Designing a minibinder for a LuxR family transcriptional regulator

The target is a LuxR family transcriptional regulator from Bacillales.

Target sequence: MAMHLSEKEKEVAILVAQGMKDIEIAQRLFISRRRVGEIIFSIKVKWEIISRVQIGILACHLGWVCPPVDALYDEVRQHKRGLTYA

Starting binder sequence: PELFDMMDPEEEAEYETLKQEFKDSKKMYEERLAAASSKENKAMIKELMILLPIFFLFWVIQALKRVKARLAAQ

A model of the two together, with the target as the first chain:
């Protein structure tokens, strides 16, 4: 069940869905890592979920941000061809 | 397979956490699907379950990019 997220919670949820780690989110938003953890906990409570991956899934389901399918395909192809050359 | 073998302990712990969160989330949605009574709730849960492996793959790729970047810096 989707619950109301604050603007800051929505901002954090979008960054989580993009695959950012807590320290990266903290640096991006100029807040402490502890504050990021508190925000993520609040999101999990409001959305009645247990994991970070569920934050991403719900953000995508709500239409906020989804994985870039074309970029994923390109990355899989690059790994199959071996190391990325500079 | 070579990037998976080249993970340091912190990267391995991140990957293990990601795998555990995927398993826990999948189990949670399986339980909610079995308990759901409305067609709308079942359809929503099924959509979320389809998104699970897509997000898992995306985040595994991000984790491997971090391993690759670390190795290139060595």
């Amino acid at each position: 069940m989707a619950m109301h997220l604050s603007e800051k919670e929505k901002e954090v949820a979008i960054l989580v869905a993009q695959g950012m780690k807590d320290i990266e989110i903290a640096q991006r938003l100029f807040i402490s890592r502890r504050r990021v953890g508190e925000i993520i906990f609040s999101i999990k409570v409001k959305w009645e979920i247990i994991s970070r991956v569920q934050i991403g899934i719900l953000a995508c389901h709500l239409g906020w941000v989804c994985p870039p399918v074309d970029a994923l395909y390109d990355e899989v192809r690059q790994h199959k061809r071996g190391l990325t050359y500079a | 397979p070579e990037l998976f073998d080249m993970m340091d302990p912190e990267e391995e712990a991140e990957y293990e956490t990601l795998k555990q969160e995927f398993k826990d989330s999948k189990k949670m949605y399986e339980e909610r699907l079995a308990a759901a009574s409305s067609k709308e709730n079942k359809a929503m849960i099924k959509e979320l379950m389809i998104l699970l492996p897509i997000f898992f793959l995306f985040w595994v790729i991000q984790a491997l990019k971090r391993v690759k970047a670390r190795l290139a810096a060595q």

Every structure and binding outcome here is predicted by computation rather than measured.

Problem: The starting binder is our template, meaning the best design so far. Its Lys68 makes no steady target contact. With histidine in place of Lys68, is it predicted to attach better?

Solution: No, about as before. Histidine also finds no steady partner, which probably explains the indifference.

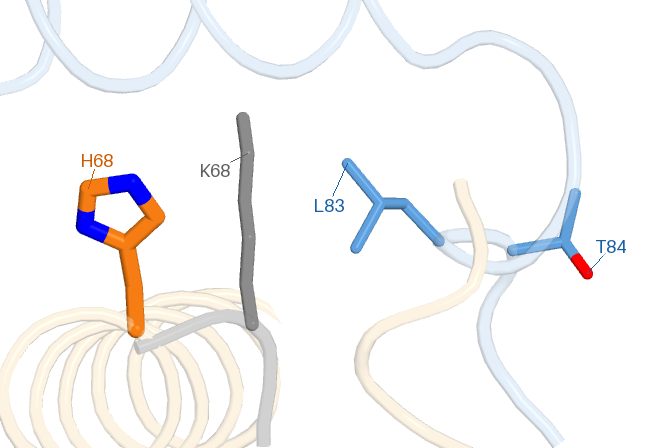
Histidine in place of binder Lys68, with target Leu83 and Thr84; old side chains are gray, new ones orange and target residues blue. Here and below, any dashes link polar atoms that lie close in one sampled model; the text follows the consensus of the predictions, so the two can differ.

Problem: Binder Leu51 rests against target Ile57 and Cys60. Does asparagine in place of Leu51 make a stronger or a weaker predicted binder?

Solution: A weaker one. Asparagine only grazes Ile57, and binder Glu47 loses its hydrogen bond to target His61. A polar amide seems a poor cover for this nonpolar patch.

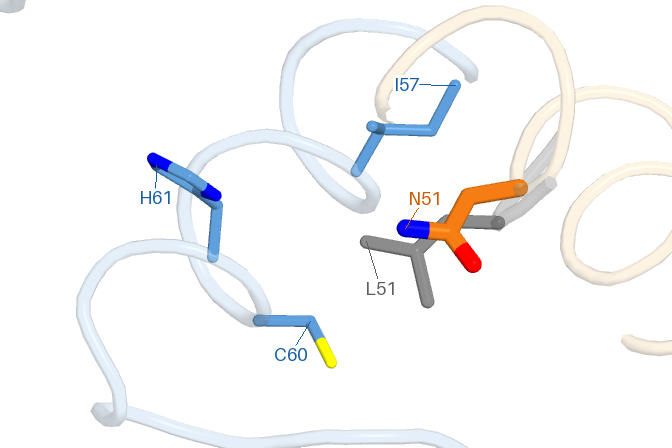
Asparagine in place of binder Leu51, with target Ile57, Cys60 and His61.

Problem: Binder Leu52 lies against target Val53 and Ile57. Would glycine in place of Leu52 strengthen the modelled grip?

Solution: No, it weakens it greatly. Glycine hardly reaches either residue. Removing the side chain probably leaves a hydrophobic gap, and may also loosen the binder's third helix.

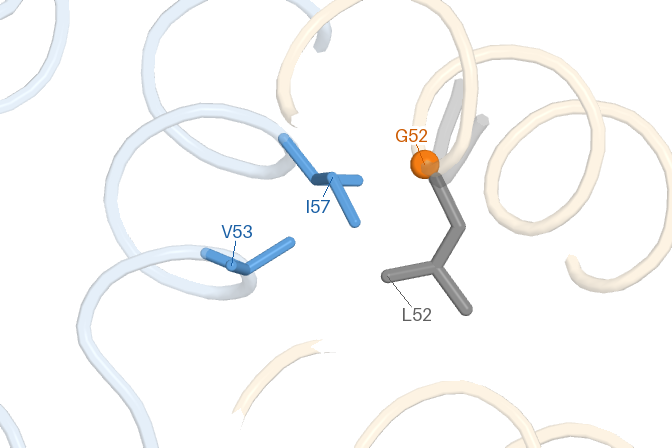
Glycine in place of binder Leu52, with target Val53 and Ile57.

Problem: Leu3, in the binder's first helix, has no lasting target contact. Is attachment expected to improve with lysine in place of Leu3?

Solution: No, it stays much the same. Lysine does not engage the target either, and a new contact between binder Leu57 and target Leu72 brings no evident benefit.

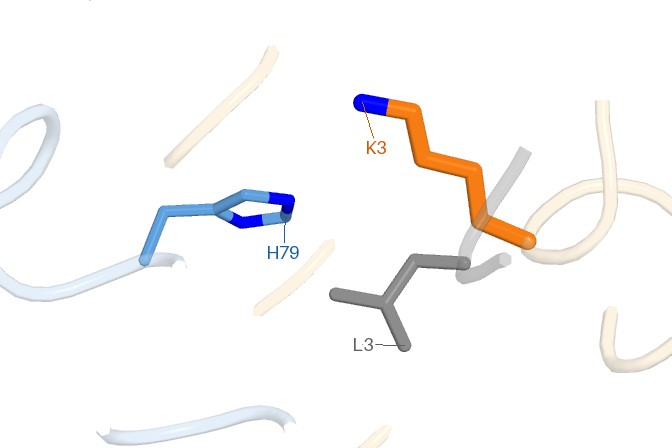
Lysine in place of binder Leu3, with target His79.

Problem: Binder Glu14 brushes target Lys21, while binder Lys65 has no steady partner. With valine in place of Glu14 and arginine in place of Lys65, is predicted binding stronger or weaker?

Solution: Much weaker. This mutant cannot be placed reliably on the target, so contacts offer no explanation, and neither mutation can be blamed alone.

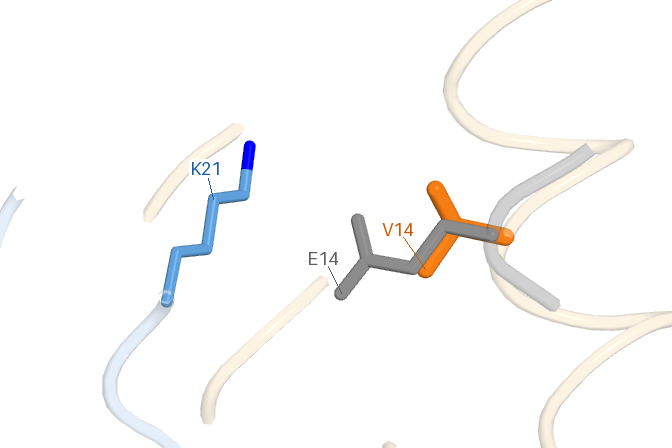
Valine in place of binder Glu14, with target Lys21.

Problem: Glu21, in the binder's second helix, touches target Ser51, and Leu48, in its third, meets target Ile57, Leu58 and His61. Would aspartate in place of Glu21 and histidine in place of Leu48 strengthen the grip?

Solution: Yes, predicted binding strengthens, and this mutant becomes the template. Both new residues keep the old partners, so the reason is uncertain. The shorter acid may fit better beside Ser51, or the histidine ring may suit the partly polar surface around His61.

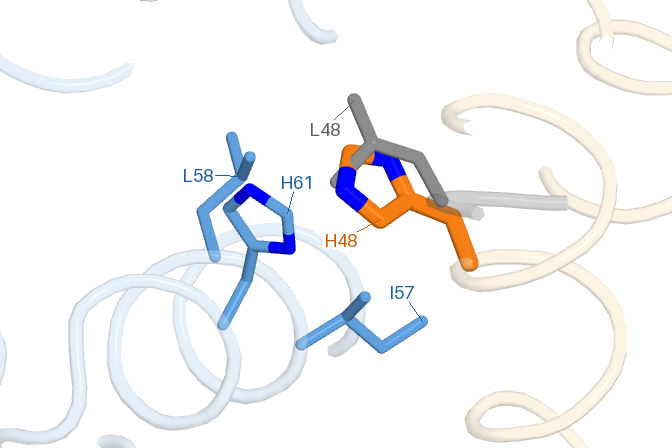
Histidine in place of binder Leu48, with target Ile57, Leu58 and His61.

Problem: Binder His48 now meets target Ile57, Leu58 and His61, while binder Leu51 covers target Ile57 and Cys60. With leucine in place of His48 and tyrosine in place of Leu51, does the binder attach better?

Solution: No, it is predicted to attach far less well, although both positions keep their partners. Tyrosine may be too bulky here, or giving up histidine may be costly; the effects cannot be separated.

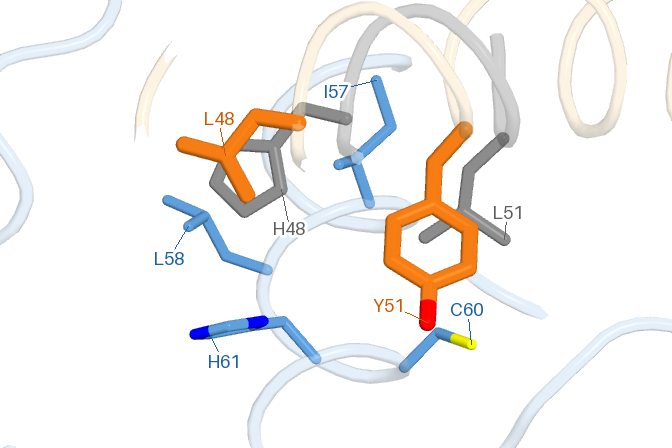
Leucine in place of binder His48 and tyrosine in place of Leu51, with target Ile57, Leu58, Cys60 and His61.

Problem: Binder Phe56 touches target Tyr85, and binder Leu51 still spans target Ile57 and Cys60. Do valine in place of Leu51 and tryptophan in place of Phe56 make a stronger or a weaker binder?

Solution: A weaker one, by prediction. Valine reaches Ile57 but not Cys60, while tryptophan leaves Tyr85 and merely skims target Val53. Valine's short, branched shape may suit this helical position poorly, though either mutation could be responsible.

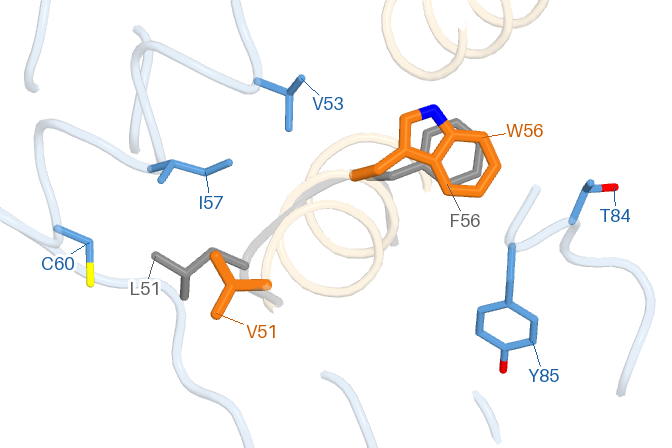
Valine in place of binder Leu51 and tryptophan in place of Phe56, with target Val53, Ile57, Cys60 and Tyr85.

Problem: Binder Met28 leans on target Ile50. Would glutamine in place of Met28 tighten the grip?

Solution: No, computed binding stays roughly where it was. Glutamine keeps the Ile50 contact and adds a hydrogen bond to target Gln54. That bond may only repay the cost of stripping water from the amide. The template keeps methionine.

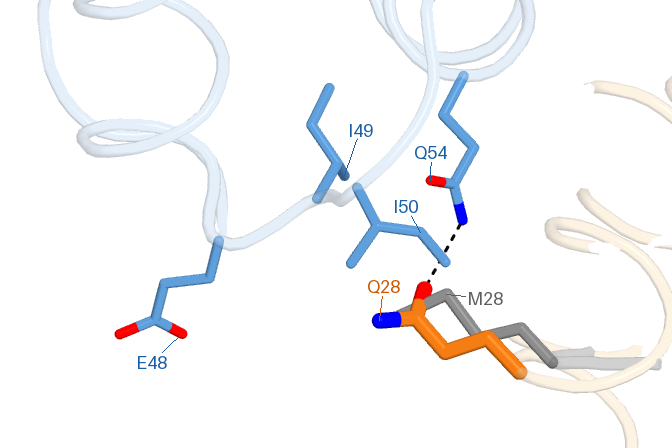
Glutamine in place of binder Met28, with target Ile50 and Gln54.

Problem: Binder Arg66 hydrogen-bonds to the backbone of target Gly19 and lies against target Lys21, despite their shared positive charge. Does histidine in place of Arg66 improve attachment?

Solution: No, predicted attachment is far poorer. Histidine still touches Lys21, but the backbone bond disappears, and a new salt bridge from binder Glu14 to Lys21 does not compensate. Arginine's reach and hydrogen bonding apparently outweigh the repulsion.

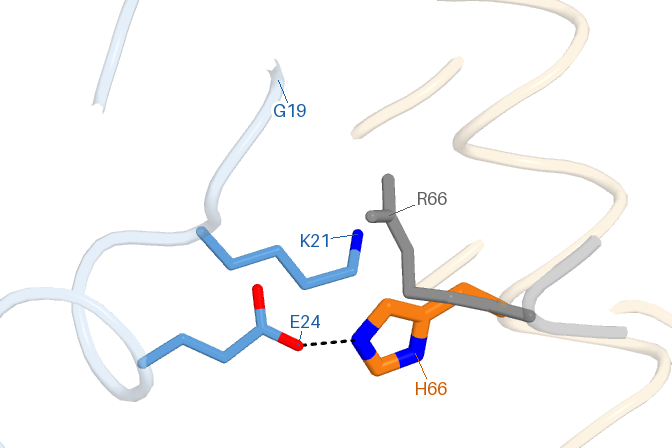
Histidine in place of binder Arg66, with target Gly19, Lys21 and Glu24.

Problem: Binder Ser25 hydrogen-bonds to target Ser51 and touches target Gln54; binder Lys26 has no steady contact. With aspartate in place of Ser25 and alanine in place of Lys26, is the binder stronger or weaker?

Solution: Much weaker in the model. Aspartate keeps serine's partners, so the local contacts do not explain the drop. Burying a larger, charged group may be costly, but the alanine could also contribute.

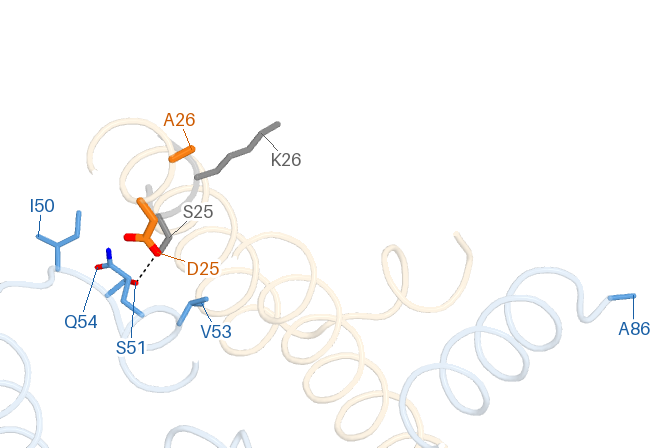
Aspartate in place of binder Ser25 and alanine in place of Lys26, with target Ser51 and Gln54.

Problem: Binder Phe58 nestles among target Gln18, Pro67, Pro68 and Leu72. Would valine in place of Phe58 strengthen the grip?

Solution: No, the predicted grip weakens sharply. Of those partners, valine retains only Pro68. Aromatic rings stack well against proline, and a small side chain probably cannot span this broad patch.

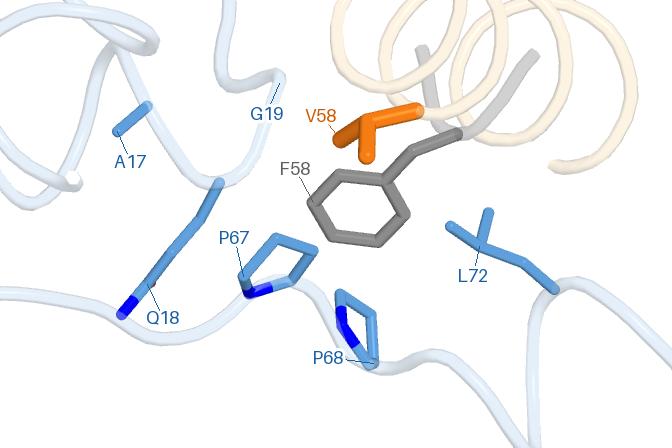
Valine in place of binder Phe58, with target Gln18, Pro67, Pro68 and Leu72.

Problem: Binder His48 sits against target Ile57, Leu58 and His61. With arginine in place of His48, does the binder attach better?

Solution: No, it is expected to attach much less well. Arginine keeps Ile57 and Leu58 but misses His61. A long, fully charged side chain probably suits these hydrophobic neighbours less than a compact, mostly neutral ring.

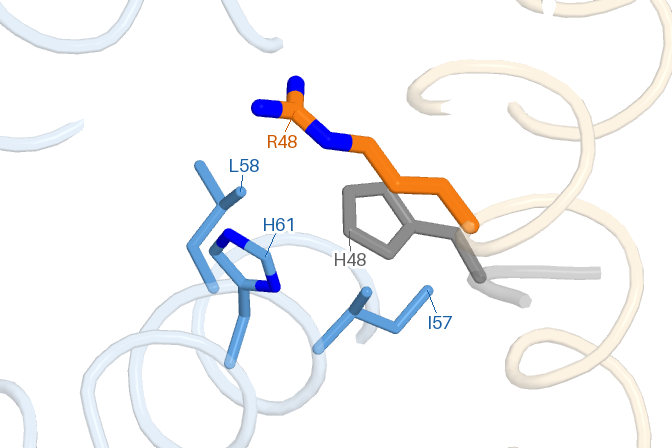
Arginine in place of binder His48, with target Ile57, Leu58 and His61.

Problem: Binder Glu47 hydrogen-bonds to target His61. Does threonine in place of Glu47 give a stronger or a weaker binder?

Solution: Neither; predicted binding is equivalent. Threonine makes no steady contact, suggesting that the hydrogen bond contributes little.

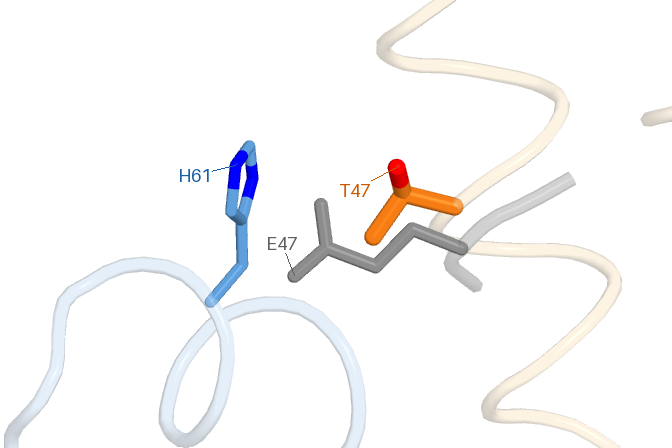
Threonine in place of binder Glu47, with target His61.

Problem: The template retains Glu47, bonded to target His61, and Phe56, against target Tyr85. Would histidine in place of Glu47 and methionine in place of Phe56 firm up the grip?

Solution: No, modelled binding is about the same. Histidine just brushes His61 and methionine has no steady partner, while binder Phe55 gains a contact with target Val53. Both original contacts appear dispensable.

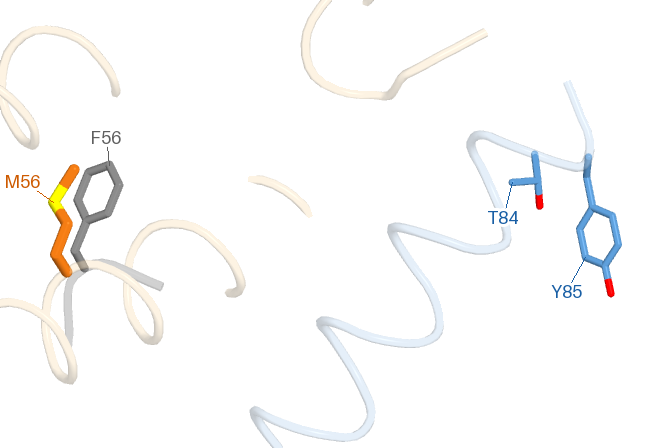
Methionine in place of binder Phe56, with target Thr84 and Tyr85.

Problem: Binder Phe58 covers the patch around target Pro67 and Pro68, and binder Arg66 engages target Gly19 and Lys21. Is attachment better with valine in place of Phe58 and tyrosine in place of Arg66?

Solution: No, it is predicted to be far worse. Valine only grazes target Ala17. Tyrosine touches Lys21 and hydrogen-bonds to target Glu24, but loses the Gly19 bond. Valine alone is already very damaging, so we learn only that tyrosine does not rescue it.

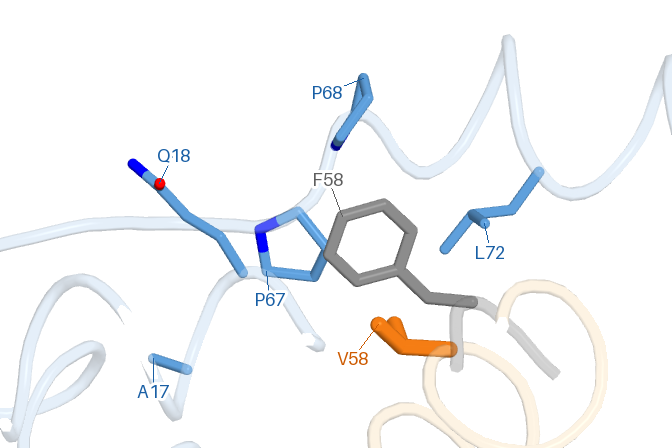
Valine in place of binder Phe58, with target Ala17, Gln18, Pro67, Pro68 and Leu72.

Problem: Binder Glu14 scarcely reaches target Lys21, and binder Phe22 has no steady contact. With aspartate in place of Glu14 and methionine in place of Phe22, is binding stronger or weaker?

Solution: Neither; the prediction is about level. Aspartate forms a salt bridge with Lys21, and methionine meets target Val53 and Tyr85. Added contacts need not help, perhaps because they also immobilize flexible side chains. The template is unchanged.

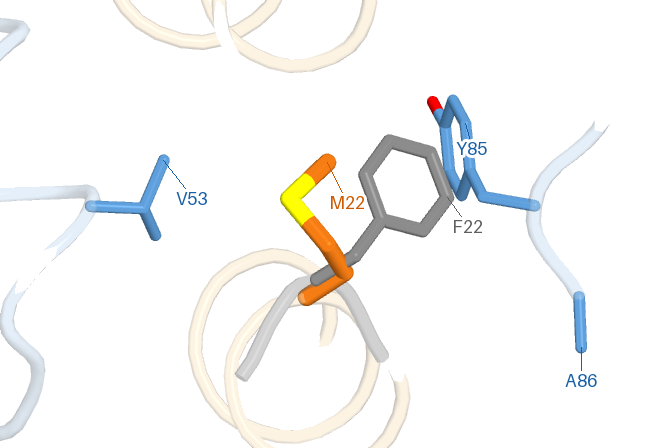
Methionine in place of binder Phe22, with target Val53 and Tyr85.

Problem: Binder Trp59 lies among target Val16, Ala17, Gly19, Arg52 and Val53, hydrogen-bonding to the Ala17 backbone. Would phenylalanine in place of Trp59 strengthen the grip?

Solution: Yes, predicted binding strengthens, and the mutation is kept. Phenylalanine gives up Val16 and the hydrogen bond but retains the other packing. Elsewhere, binder Tyr29 gains a hydrogen bond to target Gln54 and binder Ile61 reaches target Leu72, while binder His48, Leu51 and Ile54 lose some contact. The smaller ring may let the helices settle more comfortably, although the contacts alone do not establish this.

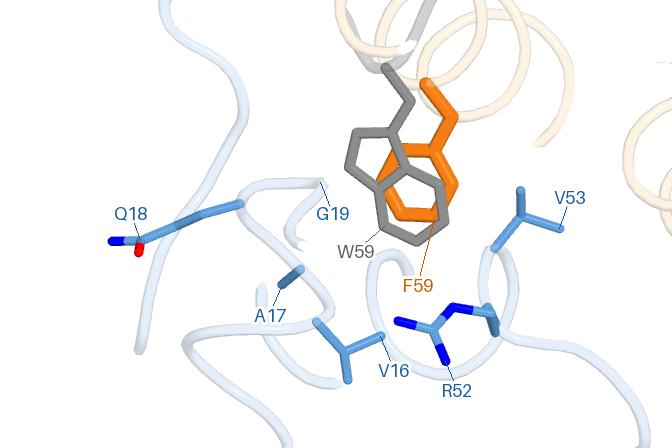
Phenylalanine in place of binder Trp59, with target Val16, Ala17, Gly19, Arg52 and Val53.

The best design overall carries aspartate in place of Glu21, histidine in place of Leu48 and phenylalanine in place of Trp59. It is predicted to bind far better than the starting binder, with a confidently modelled interface.

Final binder sequence: PELFDMMDPEEEAEYETLKQDFKDSKKMYEERLAAASSKENKAMIKEHMILLPIFFLFFVIQALKRVKARLAAQ

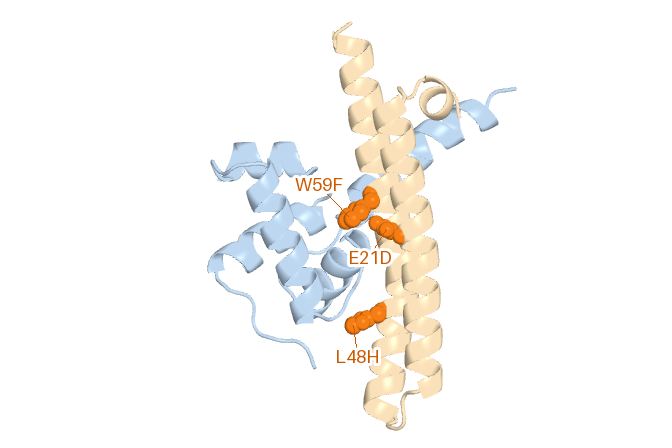
The final complex, with the target pale blue, the binder pale orange and its mutated side chains Asp21, His48 and Phe59 as orange spheres.

The predictions favor a largely hydrophobic face on the binder's third helix. Leucines at 51 and 52 cover the area around target Ile57 and Val53, and binder Phe55 reaches target Cys60 and Pro67. Phenylalanine at 58 spans target Pro67, Pro68 and Leu72, and at 59 it is preferred to tryptophan beside target Ala17 and Arg52.

Around that core, the favored design has arginine at 66, which bonds to the backbone of target Gly19 and forms a salt bridge with target Glu24. It keeps a small serine at 25 beside target Ser51, along with aspartate at 21 and histidine at 48, whose benefit is seen only as a pair. Binder positions 3, 22, 28, 47 and 68 tolerate the mutations tried.

The predictions argue against shrinking the side chains at 52 or 58, and against asparagine at 51, arginine at 48 or histidine at 66. Tyrosine or valine at 51 and aspartate at 25 are also suspect, though only from double mutants. Overall, they favor well-fitted nonpolar side chains over simply adding hydrogen bonds or salt bridges.